# Nanobody mutants against a bAvd-like domain

An arginine on a helical face, with a phenylalanine one turn away, was the landmark of this site on a bAvd-like domain-containing protein. The binder was a nanobody of 118 residues, numbered here sequentially along the chain, as is the target. All structures and binding effects were model predictions, and experiments might show something different.

Target sequence: MEDLKIRRKCEEMIAYGYVALRQFPKFERHVLAAEIRGSMWGVLRLIVVCNKRYHKKTTMQDLDAELDLLRSQVRTAFALQYIDLKKYETWSRHIDEIGRMIGGWFKSLSRGAGDA

Starting nanobody: QVQLVEYGGGSVQAGGYLRLSCVASGSISDLDWIGWYRQAPGKERELVASIYGGVLIRYADSVKGRFTISRDNAKNTVYLQMNSLKPEDTAVYYCAAFPRRGSHRLYWGQGTQVTVSS

Co-folded model of the target and the binder:
């Protein structure tokens, strides 16, 4: 249930990210834009893998790290002015919401870890 | 939590100059990106100048050659020197920043009014 909500939110973030990436300069198509696309899909992949694994701690750590990488890449895109303030704030809100949901997911699993 | 306060706004005649200051409540060296925005009546905020990573400086095309952004870590202050002011520079000027570590939230000052009379 919680994994389905997080997956849906991640897909919404990815859809927004594709809109924002269309504005990047052509020379970034295979560099920063590609790295960001990879990071967005990597977050979704790690959510799916985390849901499938019995022992989730390592995958949750990887997911947290991938989300932080994505945050930094989007912030760098803003700092380089590839995206404007409105796009930066919107994309960052999506990413932050996913981060809060992952944090809640991990806490719920940690409370139940001895039972599993 | 970073608080930013702008100083130095006012009224000047066209061709004049002003220097804006942005004073941070925390250490300015902990801020990774610092920028000046302005908002004219009926218009959206626009980026005027920014410093990223302490070295990458960018200006809006409309202010290149007239405005200079700089920082003074000892005074915990970022400056915007505005020369050859034009009536179209009339706006509320805002300082904005985000820290090098932790938060990805952009922090804003309250703004300072700049009015350039023809």
């Amino acid at each position: 249930m919680e994994d389905l909500k997080i997956r849906r939110k991640c897909e919404e973030m990815i859809a927004y990210g594709y809109v924002a990436l269309r504005q990047f300069p052509k020379f970034e198509r295979h560099v920063l834009a590609a790295e960001i696309r990879g990071s967005m899909w990597g977050v979704l992949r790690l959510i799916v893998v985390c849901n499938k694994r019995y022992h989730k701690k390592t995958t949750m750590q990887d997911l947290d790290a991938e989300l932080d990488l994505l945050r930094s890449q989007v912030r760098t895109a803003f700092a380089l002015q590839y995206i404007d303030l409105k796009k930066y704030e919107t994309w960052s809100r999506h990413i932050d919401e996913i981060g809060r949901m992952i944090g809640g997911w991990f806490k719920s699993l940690s409370r139940g870890a001895g039972d599993a | 939590q970073v608080q930013l306060v702008e100083y130095g706004g006012g009224s000047v005649q066209a061709g004049g100059y002003l220097r804006l200051s942005c004073v941070a409540s925390g250490s300015i060296s902990d801020l990774d990106w610092i920028g000046w925005y302005r908002q004219a009546p009926g218009k959206e905020r626009e980026l005027v100048a920014s410093i990223y990573g302490g070295v990458l400086i960018r200006y809006a095309d409309s202010v290149k050659g007239r405005f200079t952004i700089s920082r003074d870590n000892a005074k915990n202050t970022v400056y915007l020197q505005m020369n050859s002011l034009k009536p179209e520079d009339t706006a509320v000027y805002y300082c904005a920043a985000f820290p090098r570590r932790g938060s990805h939230r952009l922090y804003w000052g309250q703004g300072t009014q700049v009015t350039v009379s023809s």

At the start, the nanobody's Asp32 formed a salt bridge with that arginine, target Arg75, while its Trp33 and Phe98 lay against target Phe78. Each mutant carried one change and was compared with the parent sequence, meaning the best design up to that point.

## The loops around target Arg75 and Phe78

The first mutant had phenylalanine in place of Leu106, a CDR3 residue that only grazed target Leu85. It was inferior by the score. No reliable pose emerged, so crowding by the larger ring could only be guessed at.

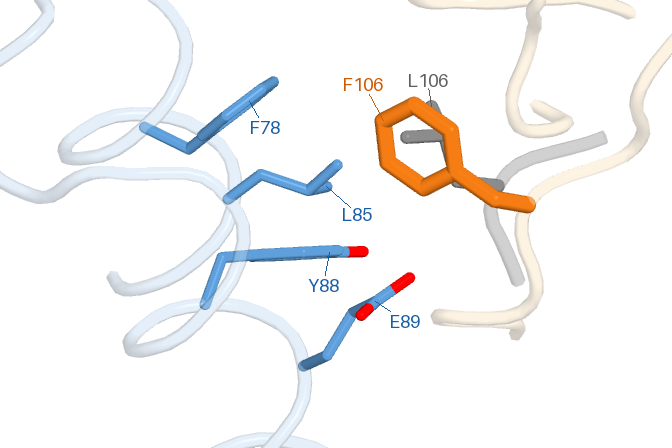
Phenylalanine in place of Leu106 near target Phe78, Leu85, Tyr88 and Glu89, with the old side chain gray, the new one orange and target residues blue. These views use one predicted model apiece and draw its polar contacts as dashes; some don't hold up in repeat predictions, and the text doesn't count them.

Isoleucine in place of Asp32 removed the CDR1 charge that paired with target Arg75. The change was predicted to be harmless. Isoleucine hardly reached the arginine, while binder His104 gained a hydrogen bond to target Asp68. The salt bridge may have been worth little, as is common where water competes for the charges. Asp32 was retained.

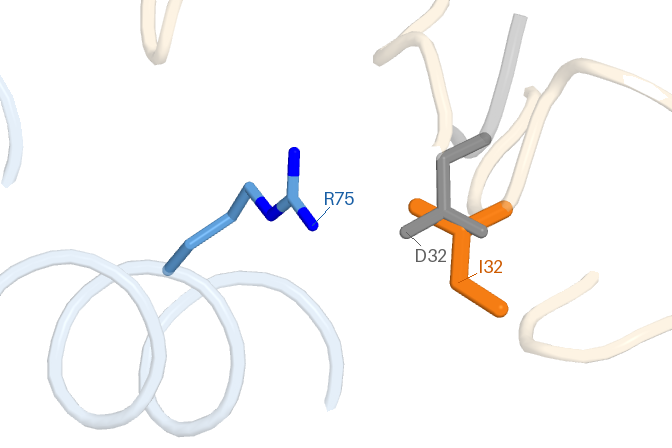
Isoleucine in place of Asp32, with target Arg75.

Glutamine was tried in place of Phe98, whose ring in CDR3 rested on target Arg75 and Phe78. The predicted effect was negative, and the complex could not be placed with confidence. A flexible amide was probably a poor substitute for a flat, nonpolar ring.

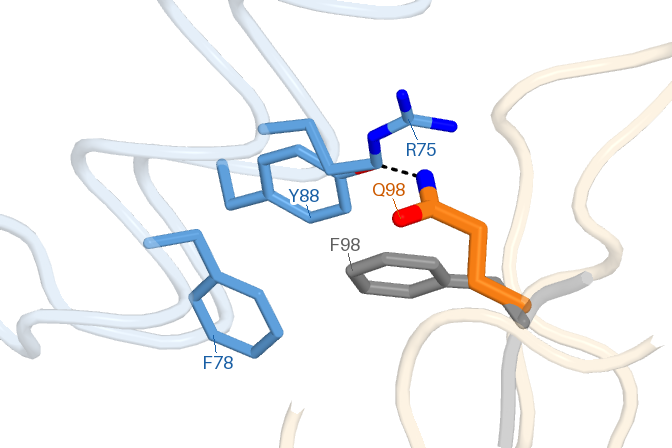
Glutamine in place of Phe98, with target Arg75, Phe78 and Tyr88.

## CDR2 at target Leu80, and the CDR3 tip

Tyrosine in place of Leu56 altered a CDR2 residue that scarcely met target Leu80. This mutant was superior by the score and became the parent sequence. The tyrosine packed against Leu80, its longer reach and broad face presumably covering hydrophobic surface that leucine had left open.

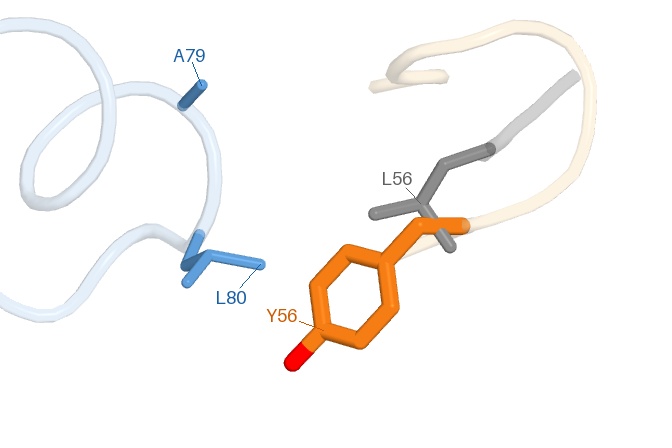
Tyrosine in place of Leu56, with target Ala79 and Leu80.

Next came proline in place of Ser103, a CDR3 residue in faint contact with target Arg75. The predicted effect was neutral, and serine stayed. Proline remained just as peripheral, although binder His104 now touched target Ser72. The loop apparently tolerated a stiffer backbone here without profiting from it.

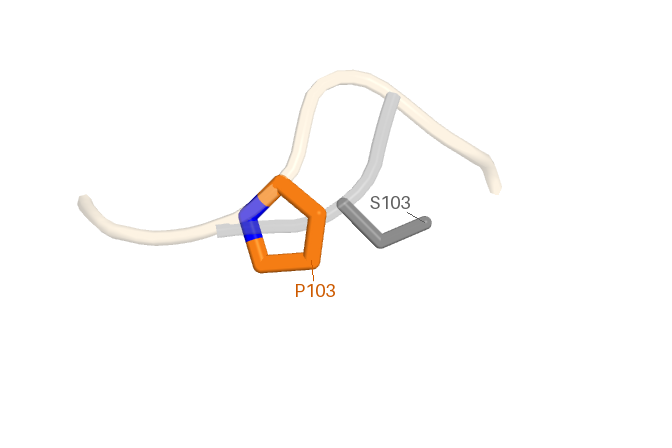
Proline in place of Ser103, with no target residue near enough to draw.

## The aromatic residues facing target Phe78

In the parent sequence, binder Phe98 contacted target Tyr88 as well as Arg75 and Phe78. Asparagine in place of Phe98 was predicted to be very harmful. It yielded no dependable pose, and the short polar side chain seemed unlikely to fill the space between those three residues.

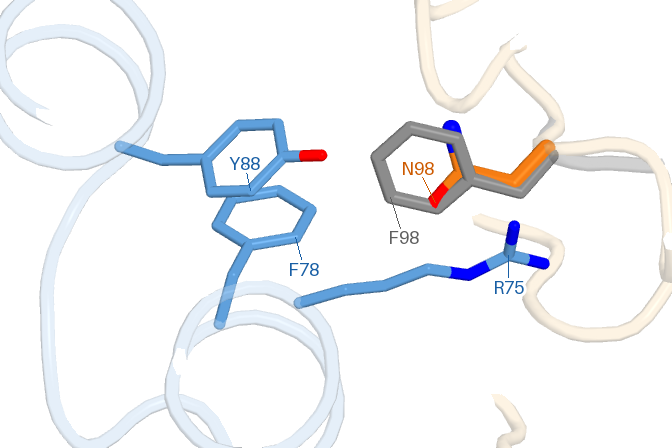
Asparagine in place of Phe98, overlaid on the earlier pose with target Arg75, Phe78 and Tyr88.

Tyrosine in place of Phe98 added only a hydroxyl to the ring in that same space. The mutant was far inferior by the score. Yet it kept all three packing partners and formed a hydrogen bond to the backbone of target Arg75, while binder Tyr52 gained one to target Thr76. These contacts did not explain the loss. Burying the hydroxyl may have cost more than its bond returned.

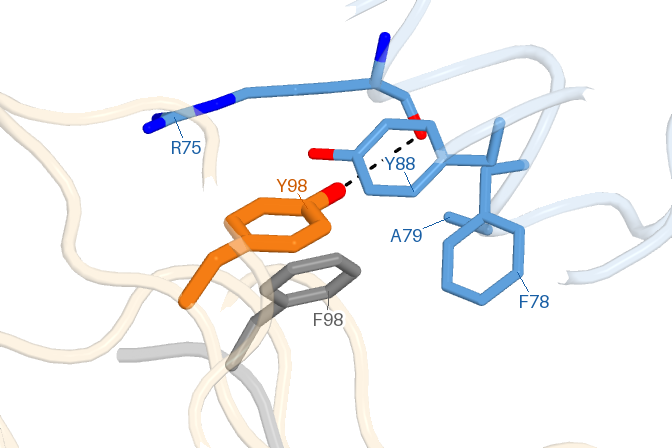
Tyrosine in place of Phe98, with target Arg75, Phe78, Ala79 and Tyr88.

Serine in place of Phe98 took the ring away from the same three partners. The predicted effect was strongly negative, and the binding geometry was uncertain. Every replacement for Phe98 had introduced a polar group, which suggested that this spot preferred a wholly nonpolar side chain.

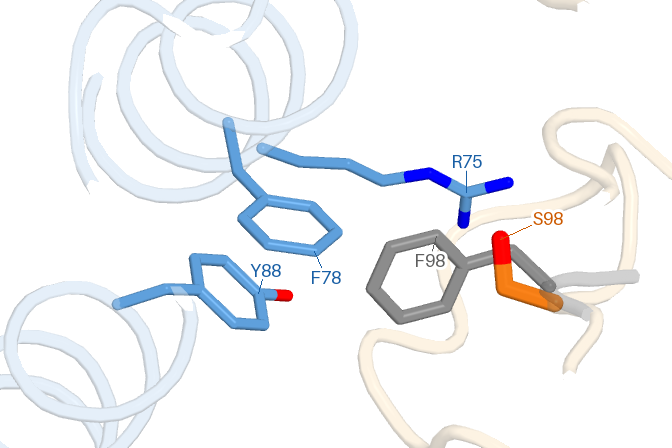
Serine in place of Phe98, overlaid on the earlier pose with target Arg75, Phe78 and Tyr88.

In CDR1, Trp33 lay against target Phe78 and Ala79 and made a hydrogen bond to the Ala79 backbone. Threonine in place of Trp33 was predicted to be severely harmful. The model found no trustworthy arrangement, plausibly because so small a residue could supply neither the surface nor the reach of the indole.

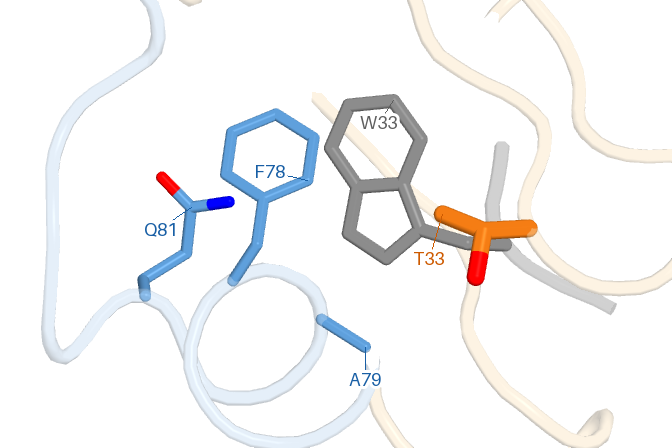
Threonine in place of Trp33, with target Phe78, Ala79 and Gln81.

## CDR3 near target Tyr88

Leucine was put in place of His104, which touched target Arg71 and used its backbone to hydrogen bond with target Tyr88. The change was predicted to be helpful and was carried forward. Leucine kept both contacts, added packing against target Arg75, Ser92 and Ile95, and formed a backbone bond to Asp96. A branched hydrocarbon probably suited Ile95 and the aliphatic stems of the arginines better than a polar ring did.

The surroundings shifted too. The backbone bond to target Arg75 passed from binder Pro99 to Arg100 and Gly102, and binder Tyr52 bonded to target Thr76. The Asp32 salt bridge and the contact of Phe98 with target Tyr88 were lost.

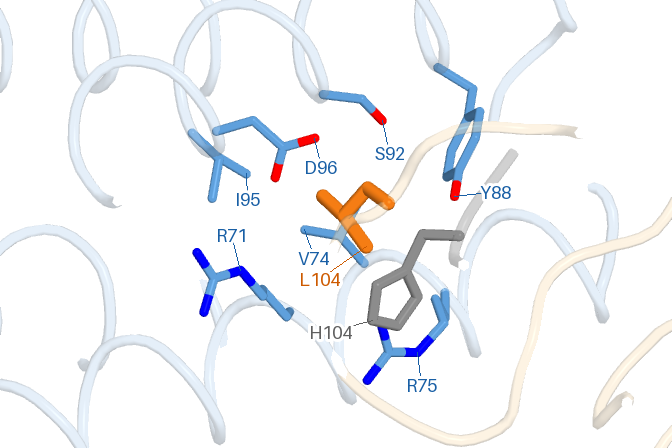
Leucine in place of His104, with target Arg71, Val74, Arg75, Tyr88, Ser92, Ile95 and Asp96.

Phenylalanine in place of Leu106 was tested again, now that the leucine rested on target Phe78 and Tyr88. Once more the predicted effect was negative. The ring kept those partners and reached target Leu85, binder Leu104 packed against Tyr88, and the backbones of Pro99 and Arg101 bonded to target Arg75. However, framework Leu47 lost target Gln81, so the extra bulk may have shifted how the nanobody sat.

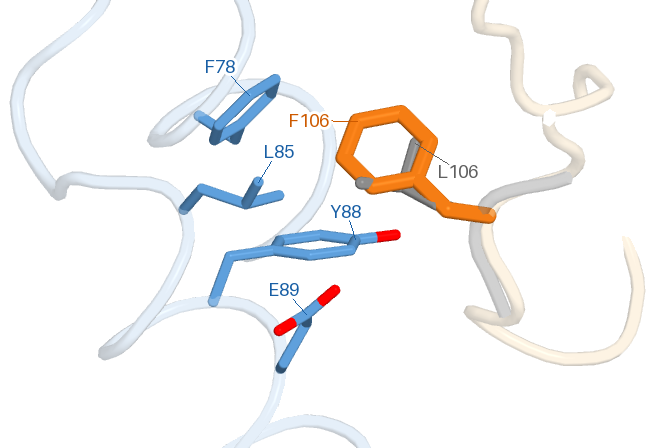
Phenylalanine in place of Leu106, with target Phe78, Leu85, Tyr88 and Glu89.

## The edge at target Leu80

Histidine in place of Tyr56 offered target Leu80 a smaller ring than the one packed against it. This was predicted to be harmless, and tyrosine was kept. Histidine still covered Leu80, though binder Tyr52 lost its bond to target Thr76. A ring face seemed to matter more here than the phenolic hydroxyl.

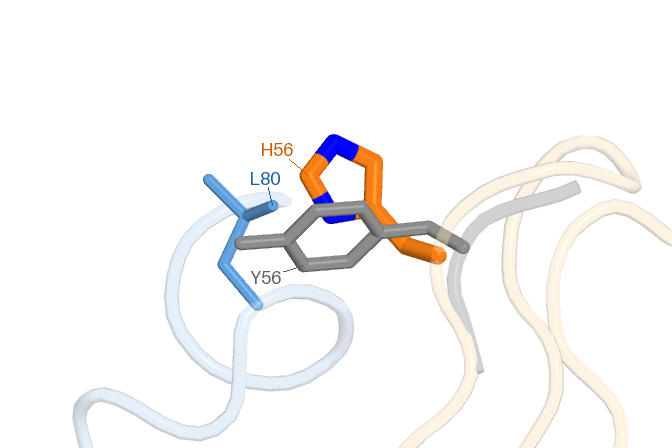
Histidine in place of Tyr56 beside target Leu80, with the earlier binder overlaid on the new pose.

## CDR3 along the target's helices

Serine in place of Arg101 shortened a binder residue that only brushed target Arg75. The predicted effect was positive, and this mutant became the parent sequence. The backbones of Ser101 and Pro99 now bonded to Arg75, replacing those of Arg100 and Gly102. The Asp32 salt bridge returned, and binder Arg58 bonded to the backbone of target Leu80, while Tyr52 lost its bond to Thr76. Removing a positive charge near Arg75 may have eased repulsion and let the loop settle.

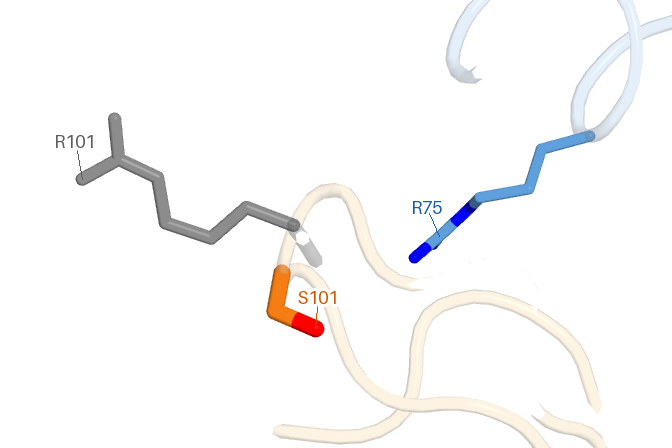
Serine in place of Arg101, with target Arg75.

Leucine in place of Gly102 added a side chain where the binder had only skimmed target Arg71 and Arg75. The mutant was level with the parent sequence by the score and was not adopted. Leucine leaned on target Asp68, a charged partner that probably gave a hydrocarbon little reward.

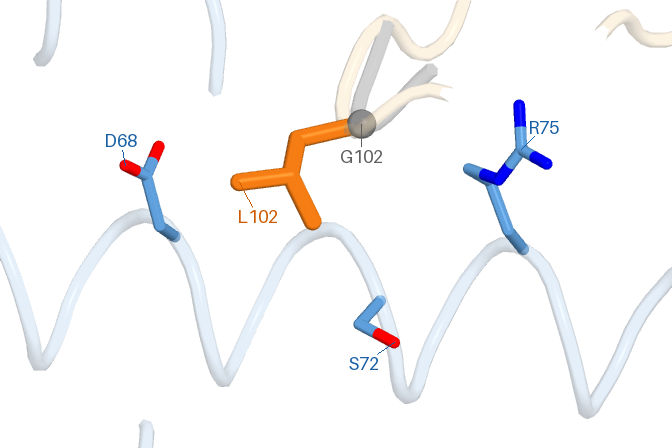
Leucine in place of Gly102, with target Asp68, Ser72 and Arg75.

Binder Ser103 by now hydrogen bonded to target Arg75 through its backbone. Threonine in place of Ser103 made no clear predicted difference, so serine remained. Threonine preserved that bond, although Ser101 lost its own. As with proline, the side chain here appeared to count for little.

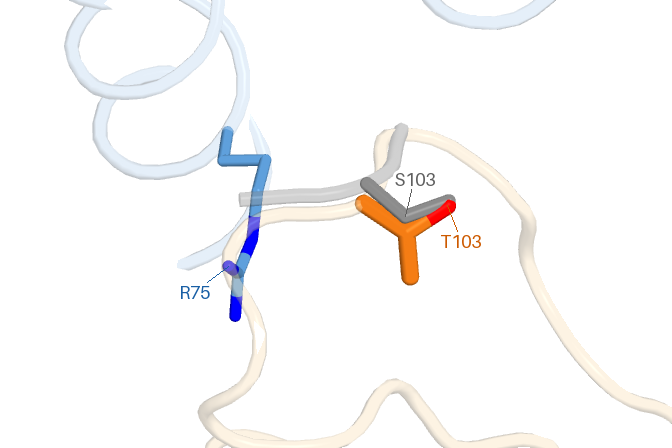
Threonine in place of Ser103, with target Arg75.

Methionine was tried in place of Leu106, which sat against target Phe78. It was predicted to be harmful. Methionine held Phe78 and, along with binder Phe98, reached target Tyr88, while the Arg100 and Gly102 backbones bonded to Arg75. But the Asp32 salt bridge broke, and binder Tyr52 and Arg58 lost their contacts with target Leu80. As with phenylalanine, a longer side chain may have unsettled other parts of the interface.

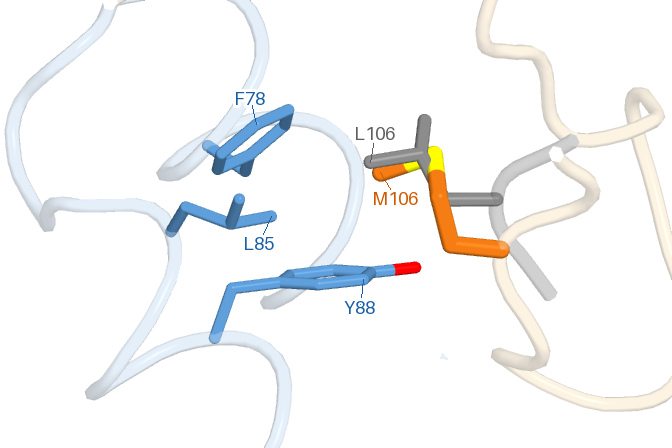
Methionine in place of Leu106, with target Phe78, Leu85 and Tyr88.

## The whole interface

The best design combined Tyr56, Ser101 and Leu104. It was far superior to the starting nanobody by the score, and its interface was predicted with moderate confidence.

Final nanobody: QVQLVEYGGGSVQAGGYLRLSCVASGSISDLDWIGWYRQAPGKERELVASIYGGVYIRYADSVKGRFTISRDNAKNTVYLQMNSLKPEDTAVYYCAAFPRSGSLRLYWGQGTQVTVSS

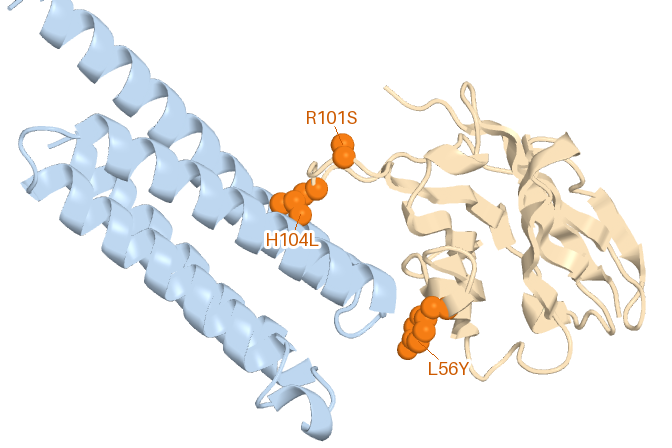
The final complex, with the target pale blue, the nanobody pale orange and the changed side chains as orange spheres.

Against this target, the predictions favored large aromatic residues around target Phe78: binder Trp33, and specifically phenylalanine at 98. They favored leucine at 104, among target Arg71, Val74, Arg75, Tyr88, Ser92 and Ile95, and a ring at 56 over target Leu80. Target Arg75 was best met by CDR3 backbone hydrogen bonds, with a small, uncharged residue at 101. Framework Tyr37 and Trp108 covered target Leu85 but were never varied.

Binder positions 32, 102 and 103 tolerated the changes tried. The predictions argued against polar groups at 98, a small residue at 33, arginine at 101 and side chains longer than leucine at 106, even when a change added contacts.